Researcher: The target is a HigA family addiction module antitoxin from Acetobacteraceae: MAISRRNMAVALDESEPDVRLLNVHPGEVLGEEFMKPLGLSARGLAREIDVPPNRITEILNGERDVSARTVILLGERLGTSPEFWMNLQVAYDLEEARAAMRRVA

The starting binder is a nanobody: QVQLQESGGGLVQAGGSLRLSCAASGSISSLDYMGWYRQAPGKQRELVAVILLGTTNYADSVKGRFTISRDNAKNTVYLQMDSLRPEDTAVYYCNALSLSGVLLEYWGQGTQVTVSS

This is the structural model for those sequences.
Amino acid sequence: MAISRRNMAVALDESEPDVRLLNVHPGEVLGEEFMKPLGLSARGLAREIDVPPNRITEILNGERDVSARTVILLGERLGTSPEFWMNLQVAYDLEEARAAMRRVA
Amino acid sequence: QVQLQESGGGLVQAGGSLRLSCAASGSISSLDYMGWYRQAPGKQRELVAVILLGTTNYADSVKGRFTISRDNAKNTVYLQMDSLRPEDTAVYYCNALSLSGVLLEYWGQGTQVTVSS
Repeated sequence: MAISRRNMAVALDESEPDVRLLNVHPGEVLGEEFMKPLGLSARGLAREIDVPPNRITEILNGERDVSARTVILLGERLGTSPEFWMNLQVAYDLEEARAAMRRVA
Repeated sequence: QVQLQESGGGLVQAGGSLRLSCAASGSISSLDYMGWYRQAPGKQRELVAVILLGTTNYADSVKGRFTISRDNAKNTVYLQMDSLRPEDTAVYYCNALSLSGVLLEYWGQGTQVTVSS
């Protein structure tokens, strides 16, 4: 069951709406900062790193977390460390969890 | 280690402007994520604005009034605050993350911004 932040936030201040835009999902970074400047499509990147195309699309849409195997492959293709992607995912997940917890506390 | 030094806070009348600066110094590795948080009296610390590589994001309460920017040559991030309101009164903290190795988080000491009506 999906619980809206507003429905859970009985005692929280009004400045805490659904705040996905206050944090940056790894998919936004992948699309905006790497794929767009390099002219890579989701299908093209998927082919180059040998993963199913829908994995890349789901990451770009914020529907899939990056996994350790995927970040190693992304790092090799894009010239980042794997840690860059994993740390970004961790930071995103923690901020999302903290925001949700403030609404139920 | 990295040290973050904020400046530019102060007292301003409602409708006025301030520009905050945060300079990073020390053993500077890649600081991929830089941003500003604020904490008003009696409230939790909240994200105000972030810049990650070239992507910026803002709290809804400051969109259109605040602008984050970064000077990579000086390792400095800025927060231009226009159309200030009394509810913007808070201590503003600079924050940075190093993402490319062990995740390292850095905070500045904070700078007071006070907006009088």

What is the site like?

Modeller: Its helices carry hydrophobic residues such as Leu22, Val29, Phe84 and Leu88 among the acidic Glu28, Glu32, Glu33 and Glu95, while loops contribute Pro17, Val24 and Ser81. Numbering is sequential along each chain, with no antibody scheme. All structures and outcomes here are predictions from modelled complexes, not measurements.

Researcher: Does serine in place of Tyr58, in CDR2, disrupt the binder's association with the target?

Modeller: No, predicted association is about the same. Neither version settles into a reliable position on the target, so there are no contacts to compare. The starting design stays.

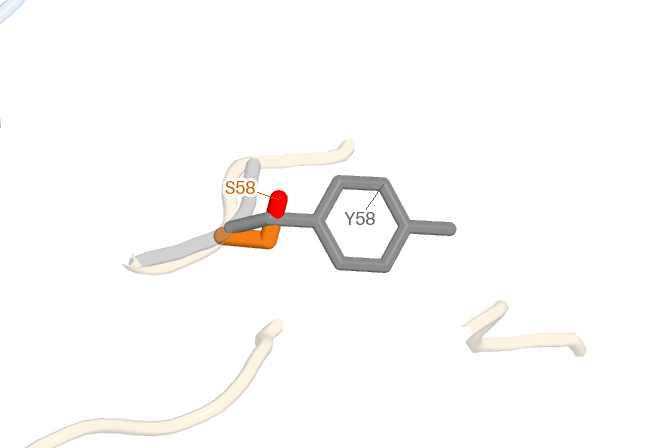
Serine in place of Tyr58, with the old binder overlaid on the new pose, the old side chain gray and the new orange; target residues, blue in close-ups, are too distant to appear. Each close-up shows one of several predicted models, with close polar atoms joined by dashes; the description keeps to bonds found in a majority of the models.

Researcher: Would you expect valine in place of Leu99 and glycine in place of Val102, both in CDR3, to destabilise the complex?

Modeller: Yes, it is likely destabilised, and both are dropped. Each trims a hydrophobic side chain, but without a defined binding position, contacts cannot explain the loss.

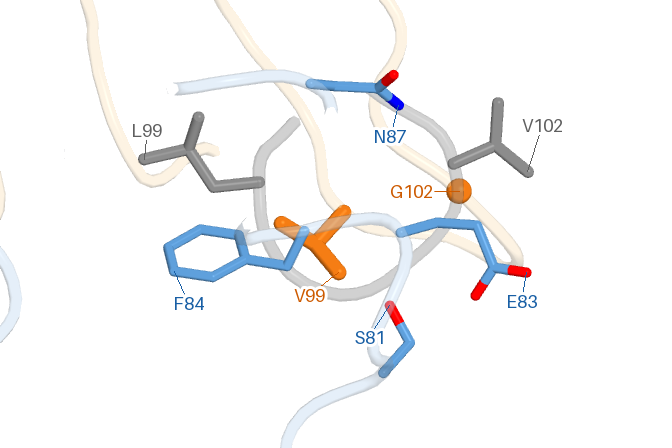
Valine in place of Leu99 and glycine in place of Val102 near target Phe84 and Asn87, with the old binder overlaid.

Researcher: Weaker or stronger: arginine in place of Tyr33 in CDR1, with histidine in place of Asn57 in CDR2?

Modeller: Stronger in the prediction, making this the best design so far. The binder now takes a definite position. Its His57 hydrogen-bonds to target Glu28 and the backbone of Leu21 and Leu22, and rests against Leu22, Val24 and Glu28. Arg33 only grazes target Asn23. A ring able to both pack and hydrogen-bond seems suited to this mixed patch, though neither substitution is tested alone.

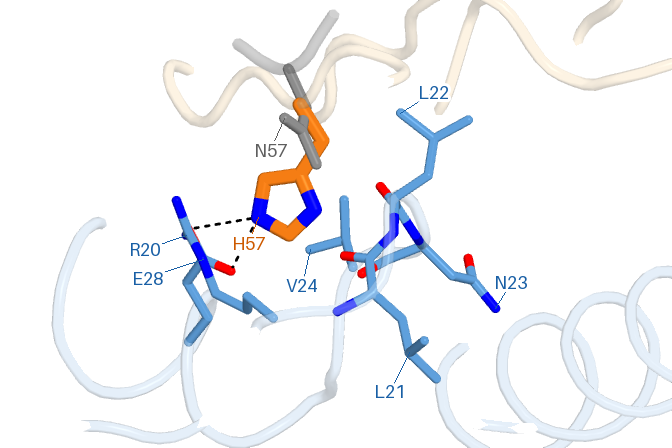
Histidine in place of Asn57, near target Leu21, Leu22, Val24 and Glu28.

Researcher: Does methionine in place of Asp32, in CDR1, improve binding?

Modeller: No, it is a large predicted regression, so Asp32 stays. The aspartate lies against target Phe84, whereas the methionine design has no dependable placement. An aromatic neighbour might seem to invite a greasy side chain, but aspartate's shortness or charge may matter more.

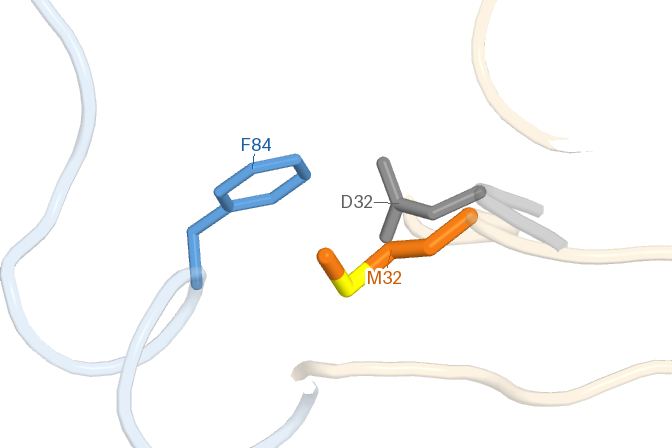
Methionine in place of Asp32, overlaid on the earlier pose beside target Phe84.

Researcher: Should isoleucine in place of Thr55, in CDR2, count as a gain of binding?

Modeller: Yes, it gains predicted binding and is kept. Threonine touches target Glu28 and Glu33 and hydrogen-bonds to Glu33. Isoleucine gives up that bonding but also reaches target Val24, Val29 and Glu32. The binder shifts, losing packing between its Leu52 and target Leu88, and between its His57 and target Glu28. Covering the valines and the glutamates' carbon stems probably outweighs those losses.

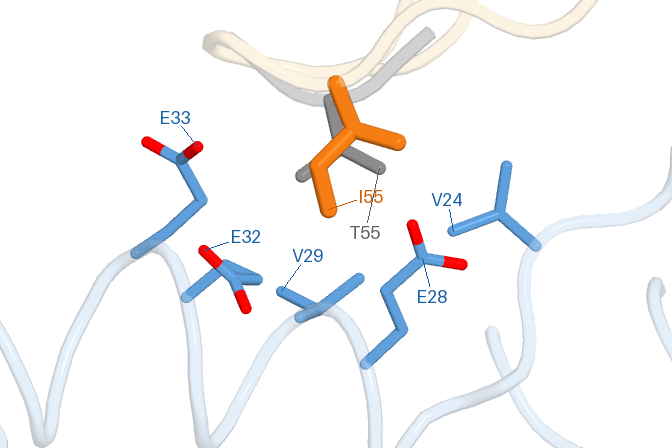
Isoleucine in place of Thr55, among target Val24, Glu28, Val29, Glu32 and Glu33.

Researcher: For tighter binding, is aspartate in place of Ile55, with glutamate in place of Ser100 in CDR3, worth synthesizing?

Modeller: No, it is predicted to bind far worse. Ile55's packing and the backbone hydrogen bond from Ser100 to target Ser81 give way to an undefined complex. Repulsion between Asp55 and the target's glutamates is plausible, although Glu100 may contribute.

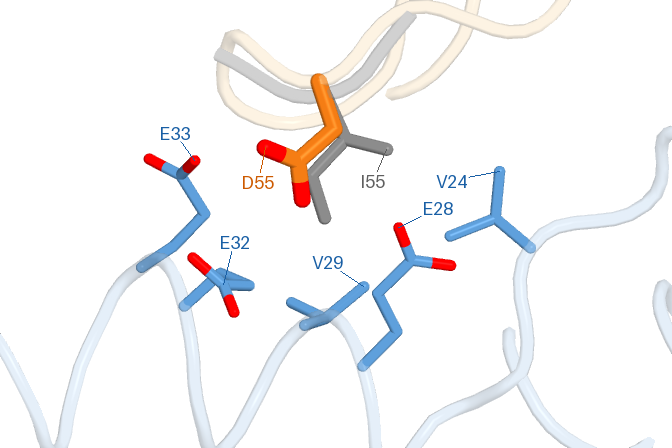
Aspartate in place of Ile55, overlaid on the earlier pose near target Glu28, Glu32 and Glu33.

Researcher: Do histidine in place of Arg33 and glutamate in place of Leu103, in CDR3, disrupt association?

Modeller: Yes, predicted association is severely disrupted, with no settled arrangement left. In the best design so far, Arg33 hydrogen-bonds to target Asn23, and Leu103 lies against target Asn87 and Val90. Burying a charge by that valine could be costly, but the two effects cannot be separated.

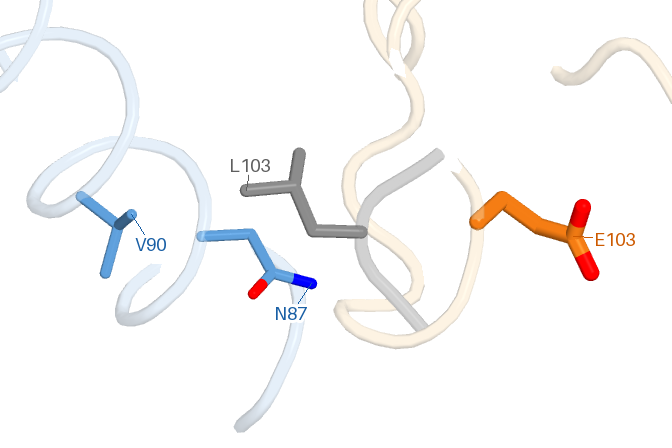
Glutamate in place of Leu103, overlaid on the earlier pose beside target Asn87 and Val90.

Researcher: Would aspartate in place of Gly54, in CDR2, and isoleucine in place of Leu99 destabilise the complex?

Modeller: Yes, that is the prediction. Gly54's backbone hydrogen bond to target Glu33 is replaced by a close approach of like charges. Ile99 retains leucine's packing with target Phe84, Asn87 and Leu88 and its bond to Asn87, but loses the backbone-to-backbone bond with Phe84. Either change could hurt, and neither is kept.

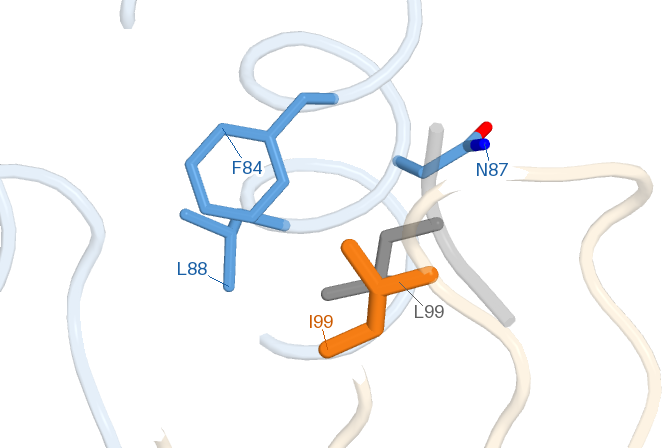
Isoleucine in place of Leu99, beside target Phe84, Asn87 and Leu88.

Researcher: Weaker or stronger: valine in place of Leu52, in CDR2, with asparagine in place of Ser100?

Modeller: Neither, as modelled, so the best design so far stands. Val52 keeps contact with target Val24 but loses Val29. Asn100 hydrogen-bonds to target Ser81, as serine's backbone does, and binder Tyr37 gains a bond to target Glu95. These changes may offset each other.

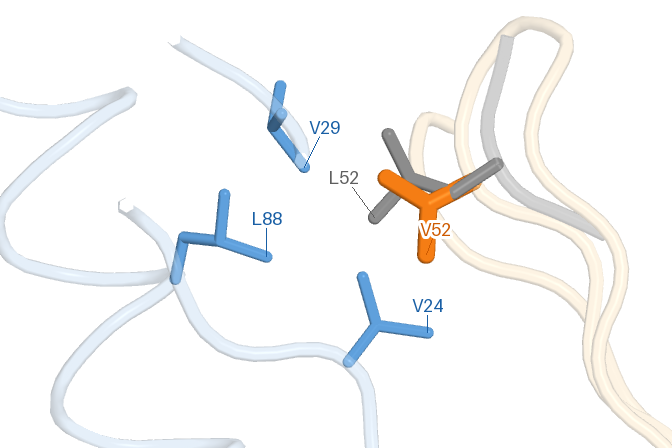
Valine in place of Leu52, near target Val24, Val29 and Leu88.

Researcher: Is histidine in place of Ile55, with leucine in place of His57, an improvement?

Modeller: No, predicted binding falls sharply, and the binder shifts. His55 hydrogen-bonds to target Glu28 and Glu33 but loses contact with Val29 and Glu32. Leu57 still meets target Leu22 and Val24, yet cannot make histidine's bonds to Glu28 and the target backbone. The polar and hydrophobic roles apparently cannot be exchanged.

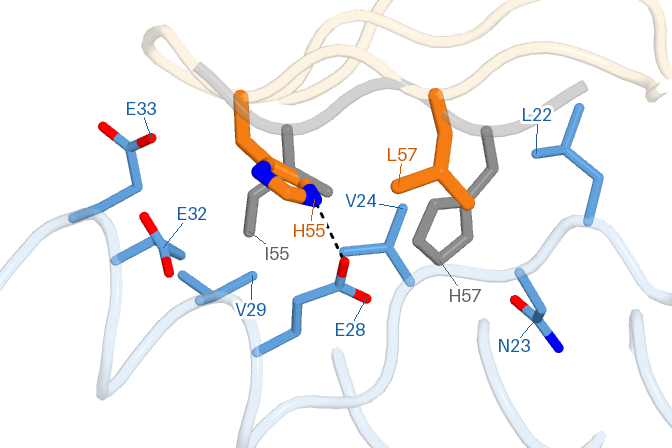
Histidine in place of Ile55 and leucine in place of His57, near target Leu22, Val24, Glu28 and Glu33.

Researcher: Should valine in place of Leu52, with serine in place of Tyr58, be considered a gain of binding?

Modeller: Yes, it gains computed binding, and both carry forward. Locally little changes: binder position 52 still meets target Val24 and Val29, and 58 still skims Leu22. In the framework, however, Tyr37 gains packing and a hydrogen bond with target Glu95, and Arg45's backbone bonds to target Arg102. The benefit may be indirect and depend on the combination, since each substitution also appears in a neutral design.

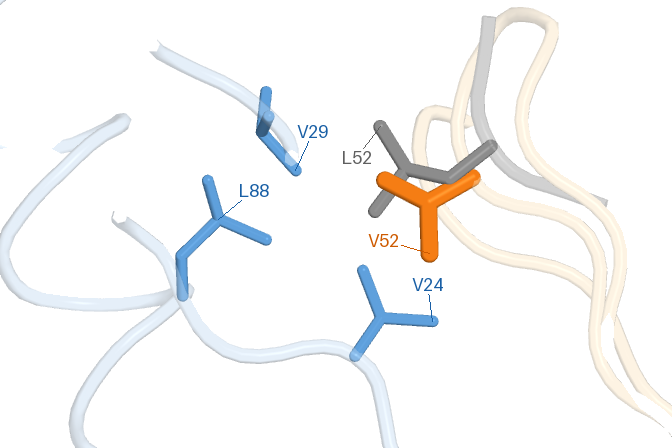
Valine in place of Leu52, with target Val24, Val29 and Leu88.

Researcher: Is glutamate in place of Ile55, with aspartate in place of Leu103, worth making?

Modeller: No, expected binding is far worse, with no clear docking position. Ile55 covers target Val24 and Val29, and Leu103 covers Val90. Acids probably suit these hydrophobic contacts poorly, consistent with the earlier paired substitutions at both positions.

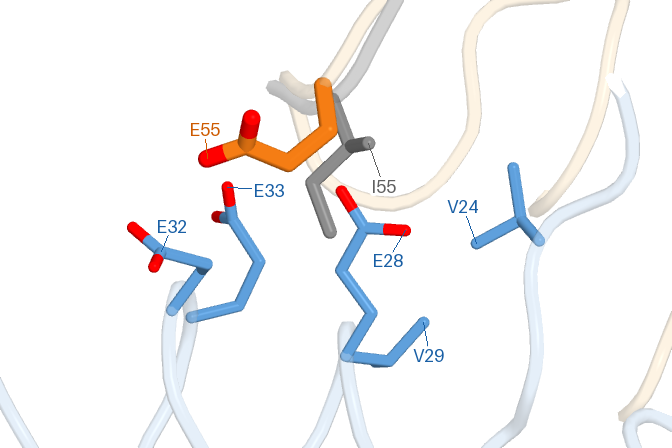
Glutamate in place of Ile55, overlaid on the earlier pose near target Val24, Glu28, Val29 and Glu33.

Researcher: Do tyrosine in place of Ala59, in CDR2, and glycine in place of Ser100 disrupt association?

Modeller: No, predicted association is promoted, and both are kept. Ala59 hardly reaches target Leu22, whereas tyrosine lies against Glu16, Pro17 and Leu22 and hydrogen-bonds to the backbone of Glu14. Binder Glu46 also meets Pro17, and Gly100 preserves the backbone bond to target Ser81. The ring's reach is a plausible explanation, though glycine's share is unknown.

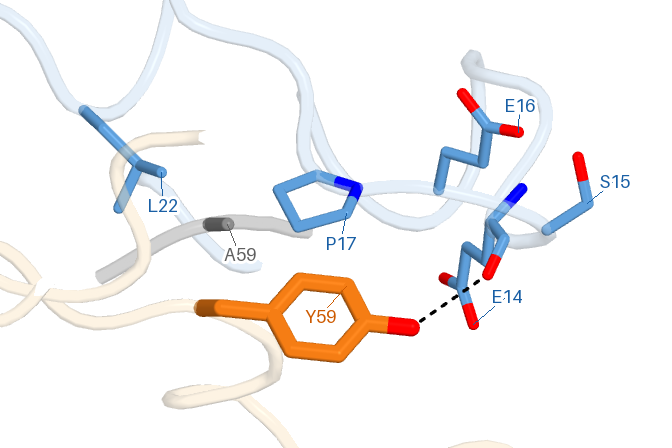
Tyrosine in place of Ala59 near target Glu14, Glu16, Pro17 and Leu22, with the old binder overlaid.

Researcher: Would you expect arginine in place of Ser58 to destabilise the complex?

Modeller: Yes, it is likely destabilised, so serine stays. Both residues merely brush target Leu22, which explains little. The cost may come from a shift of the binder: Val52 gains contact with target Leu88, but Glu46 leaves target Pro17 and His57 loses its bond to the backbone of target Leu22.

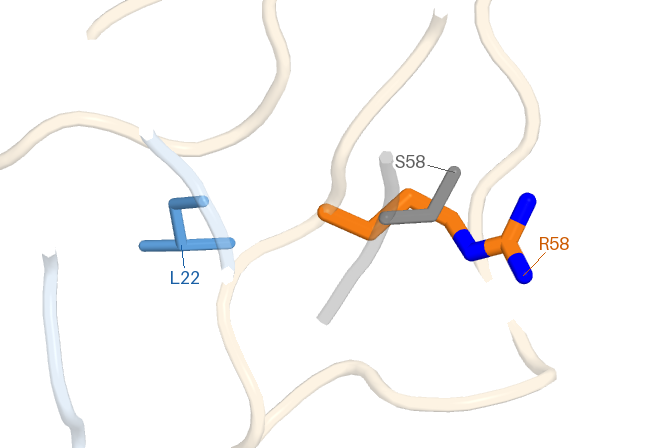
Arginine in place of Ser58, beside target Leu22.

Researcher: Weaker or stronger: arginine in place of Asp32, with isoleucine in place of Tyr59?

Modeller: Much weaker, by prediction. Arg32 loses aspartate's contact with target Phe84 and finds no lasting partner. Of tyrosine's contacts, Ile59 keeps only target Leu22. Binder Leu53 also leaves target Phe34, and Gly100 loses its bond to target Ser81, suggesting widespread loosening.

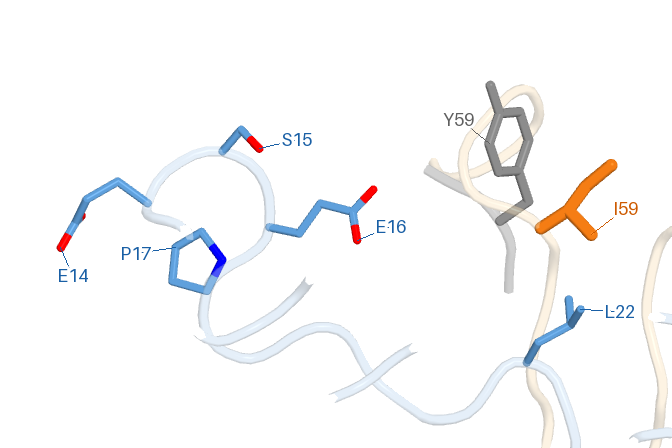
Isoleucine in place of Tyr59, near target Glu14, Glu16, Pro17 and Leu22.

Researcher: Does phenylalanine in place of Ile55, with arginine in place of Tyr59, improve binding?

Modeller: No, the modelled regression is large. Phe55 gains a backbone bond to target Glu33 but misses Val29. Arg59 trades tyrosine's contacts with target Glu14, Glu16 and Pro17 for a salt bridge to Asp18, which also ends up near the binder's like-charged Asp60. Framework packing against target Glu95 is lost too. The new salt bridge apparently cannot compensate.

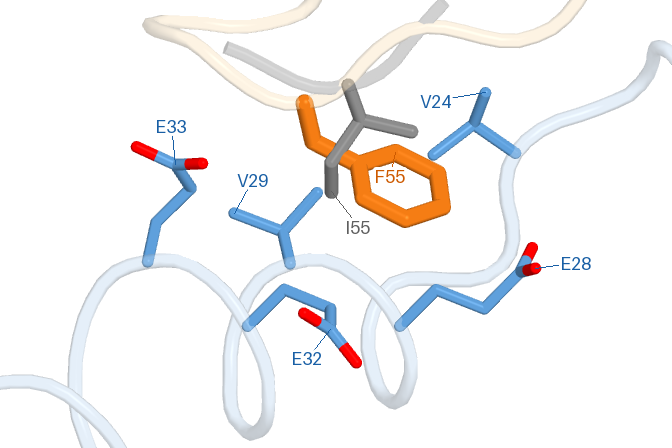
Phenylalanine in place of Ile55, near target Val24, Val29 and Glu33.

Researcher: Is asparagine in place of His57, with alanine in place of Tyr59, a gain-of-binding design?

Modeller: No, it loses predicted binding. Asn57 still bonds to the backbone of target Leu21 and touches Leu22, but loses the bonds to Leu22 and Glu28 and the contact with Val24. Ala59 falls short of the target loop around Pro17. Both smaller side chains probably cover too little surface.

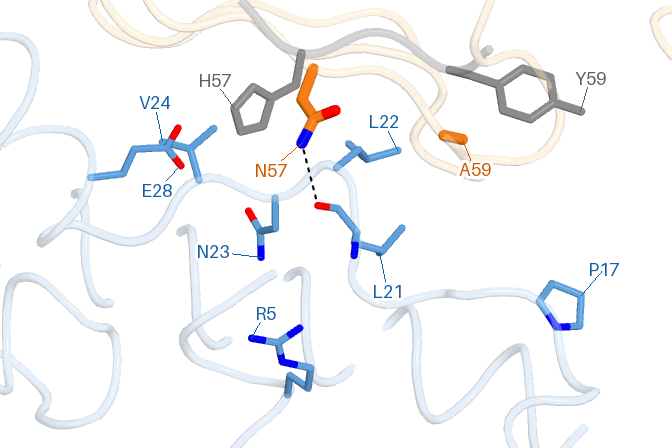
Asparagine in place of His57 and alanine in place of Tyr59, near target Pro17, Leu21, Leu22 and Glu28.

Researcher: Is asparagine in place of Leu99 worth synthesizing for tighter binding?

Modeller: No, it is predicted to bind far worse. Asn99 touches and hydrogen-bonds to target Asn87 but loses Phe84 and Leu88. New binder contacts with target Asn23 and Ala91 do not rescue it. Since the two side chains are broadly similar in size, leucine's hydrophobicity is probably what matters.

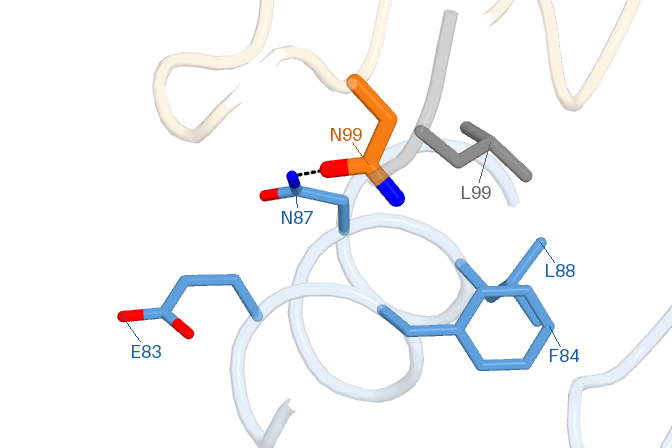
Asparagine in place of Leu99, beside target Phe84, Asn87 and Leu88.

Researcher: Do methionine in place of Val52 and serine in place of Leu99 disrupt association?

Modeller: Yes, predicted association is badly disrupted, and the binder's position becomes uncertain. Serine presumably cannot cover target Phe84 and Leu88 as leucine does, while methionine may fit poorly where valine meets target Val24 and Val29.

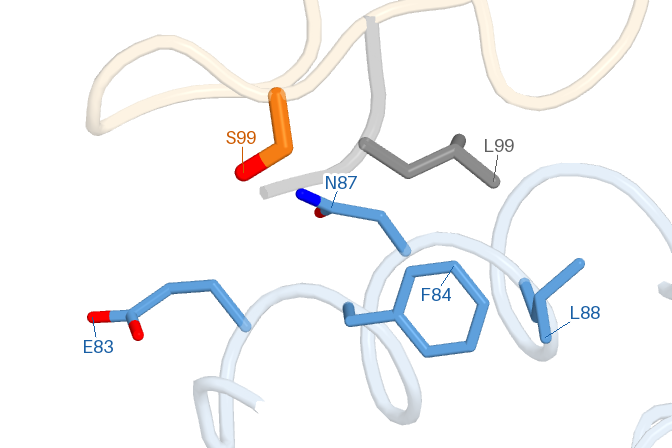
Serine in place of Leu99, overlaid on the earlier pose near target Phe84, Asn87 and Leu88.

Researcher: Which design is best overall?

Modeller: The one carrying Arg33, Val52, Ile55, His57, Ser58, Tyr59 and Gly100. It has a well-defined modelled interface and far better predicted binding than the start: QVQLQESGGGLVQAGGSLRLSCAASGSISSLDRMGWYRQAPGKQRELVAVIVLGITHSYDSVKGRFTISRDNAKNTVYLQMDSLRPEDTAVYYCNALSLGGVLLEYWGQGTQVTVSS

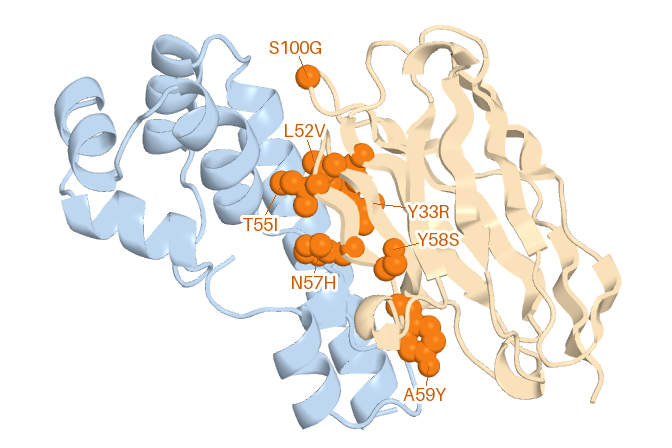
The final complex, with the target pale blue, the binder pale orange and side chains that differ from the start as orange spheres.

Researcher: What does this target want from a binder?

Modeller: In CDR2, the predictions favor branched aliphatic side chains at 52 and 55 against target Val24 and Val29, histidine at 57 to bond with target Glu28 and the nearby backbone, and tyrosine at 59 to reach the target's Pro17 loop. In CDR3, they favor leucine at 99 against target Phe84 and Leu88, and leucine at 103 against target Val90. They also favor keeping binder Asp32 beside target Phe84, along with the framework contacts to target Glu95 and Arg102.

They disfavor acids at binder positions 54, 55 and 103, polar residues at 99, long replacements at 32 and arginine at 58. The evidence is clearest for Asp32, Ile55, Leu99 and avoiding Arg58, where single substitutions isolate the effect; the rest is inferred from paired changes and modelled contacts.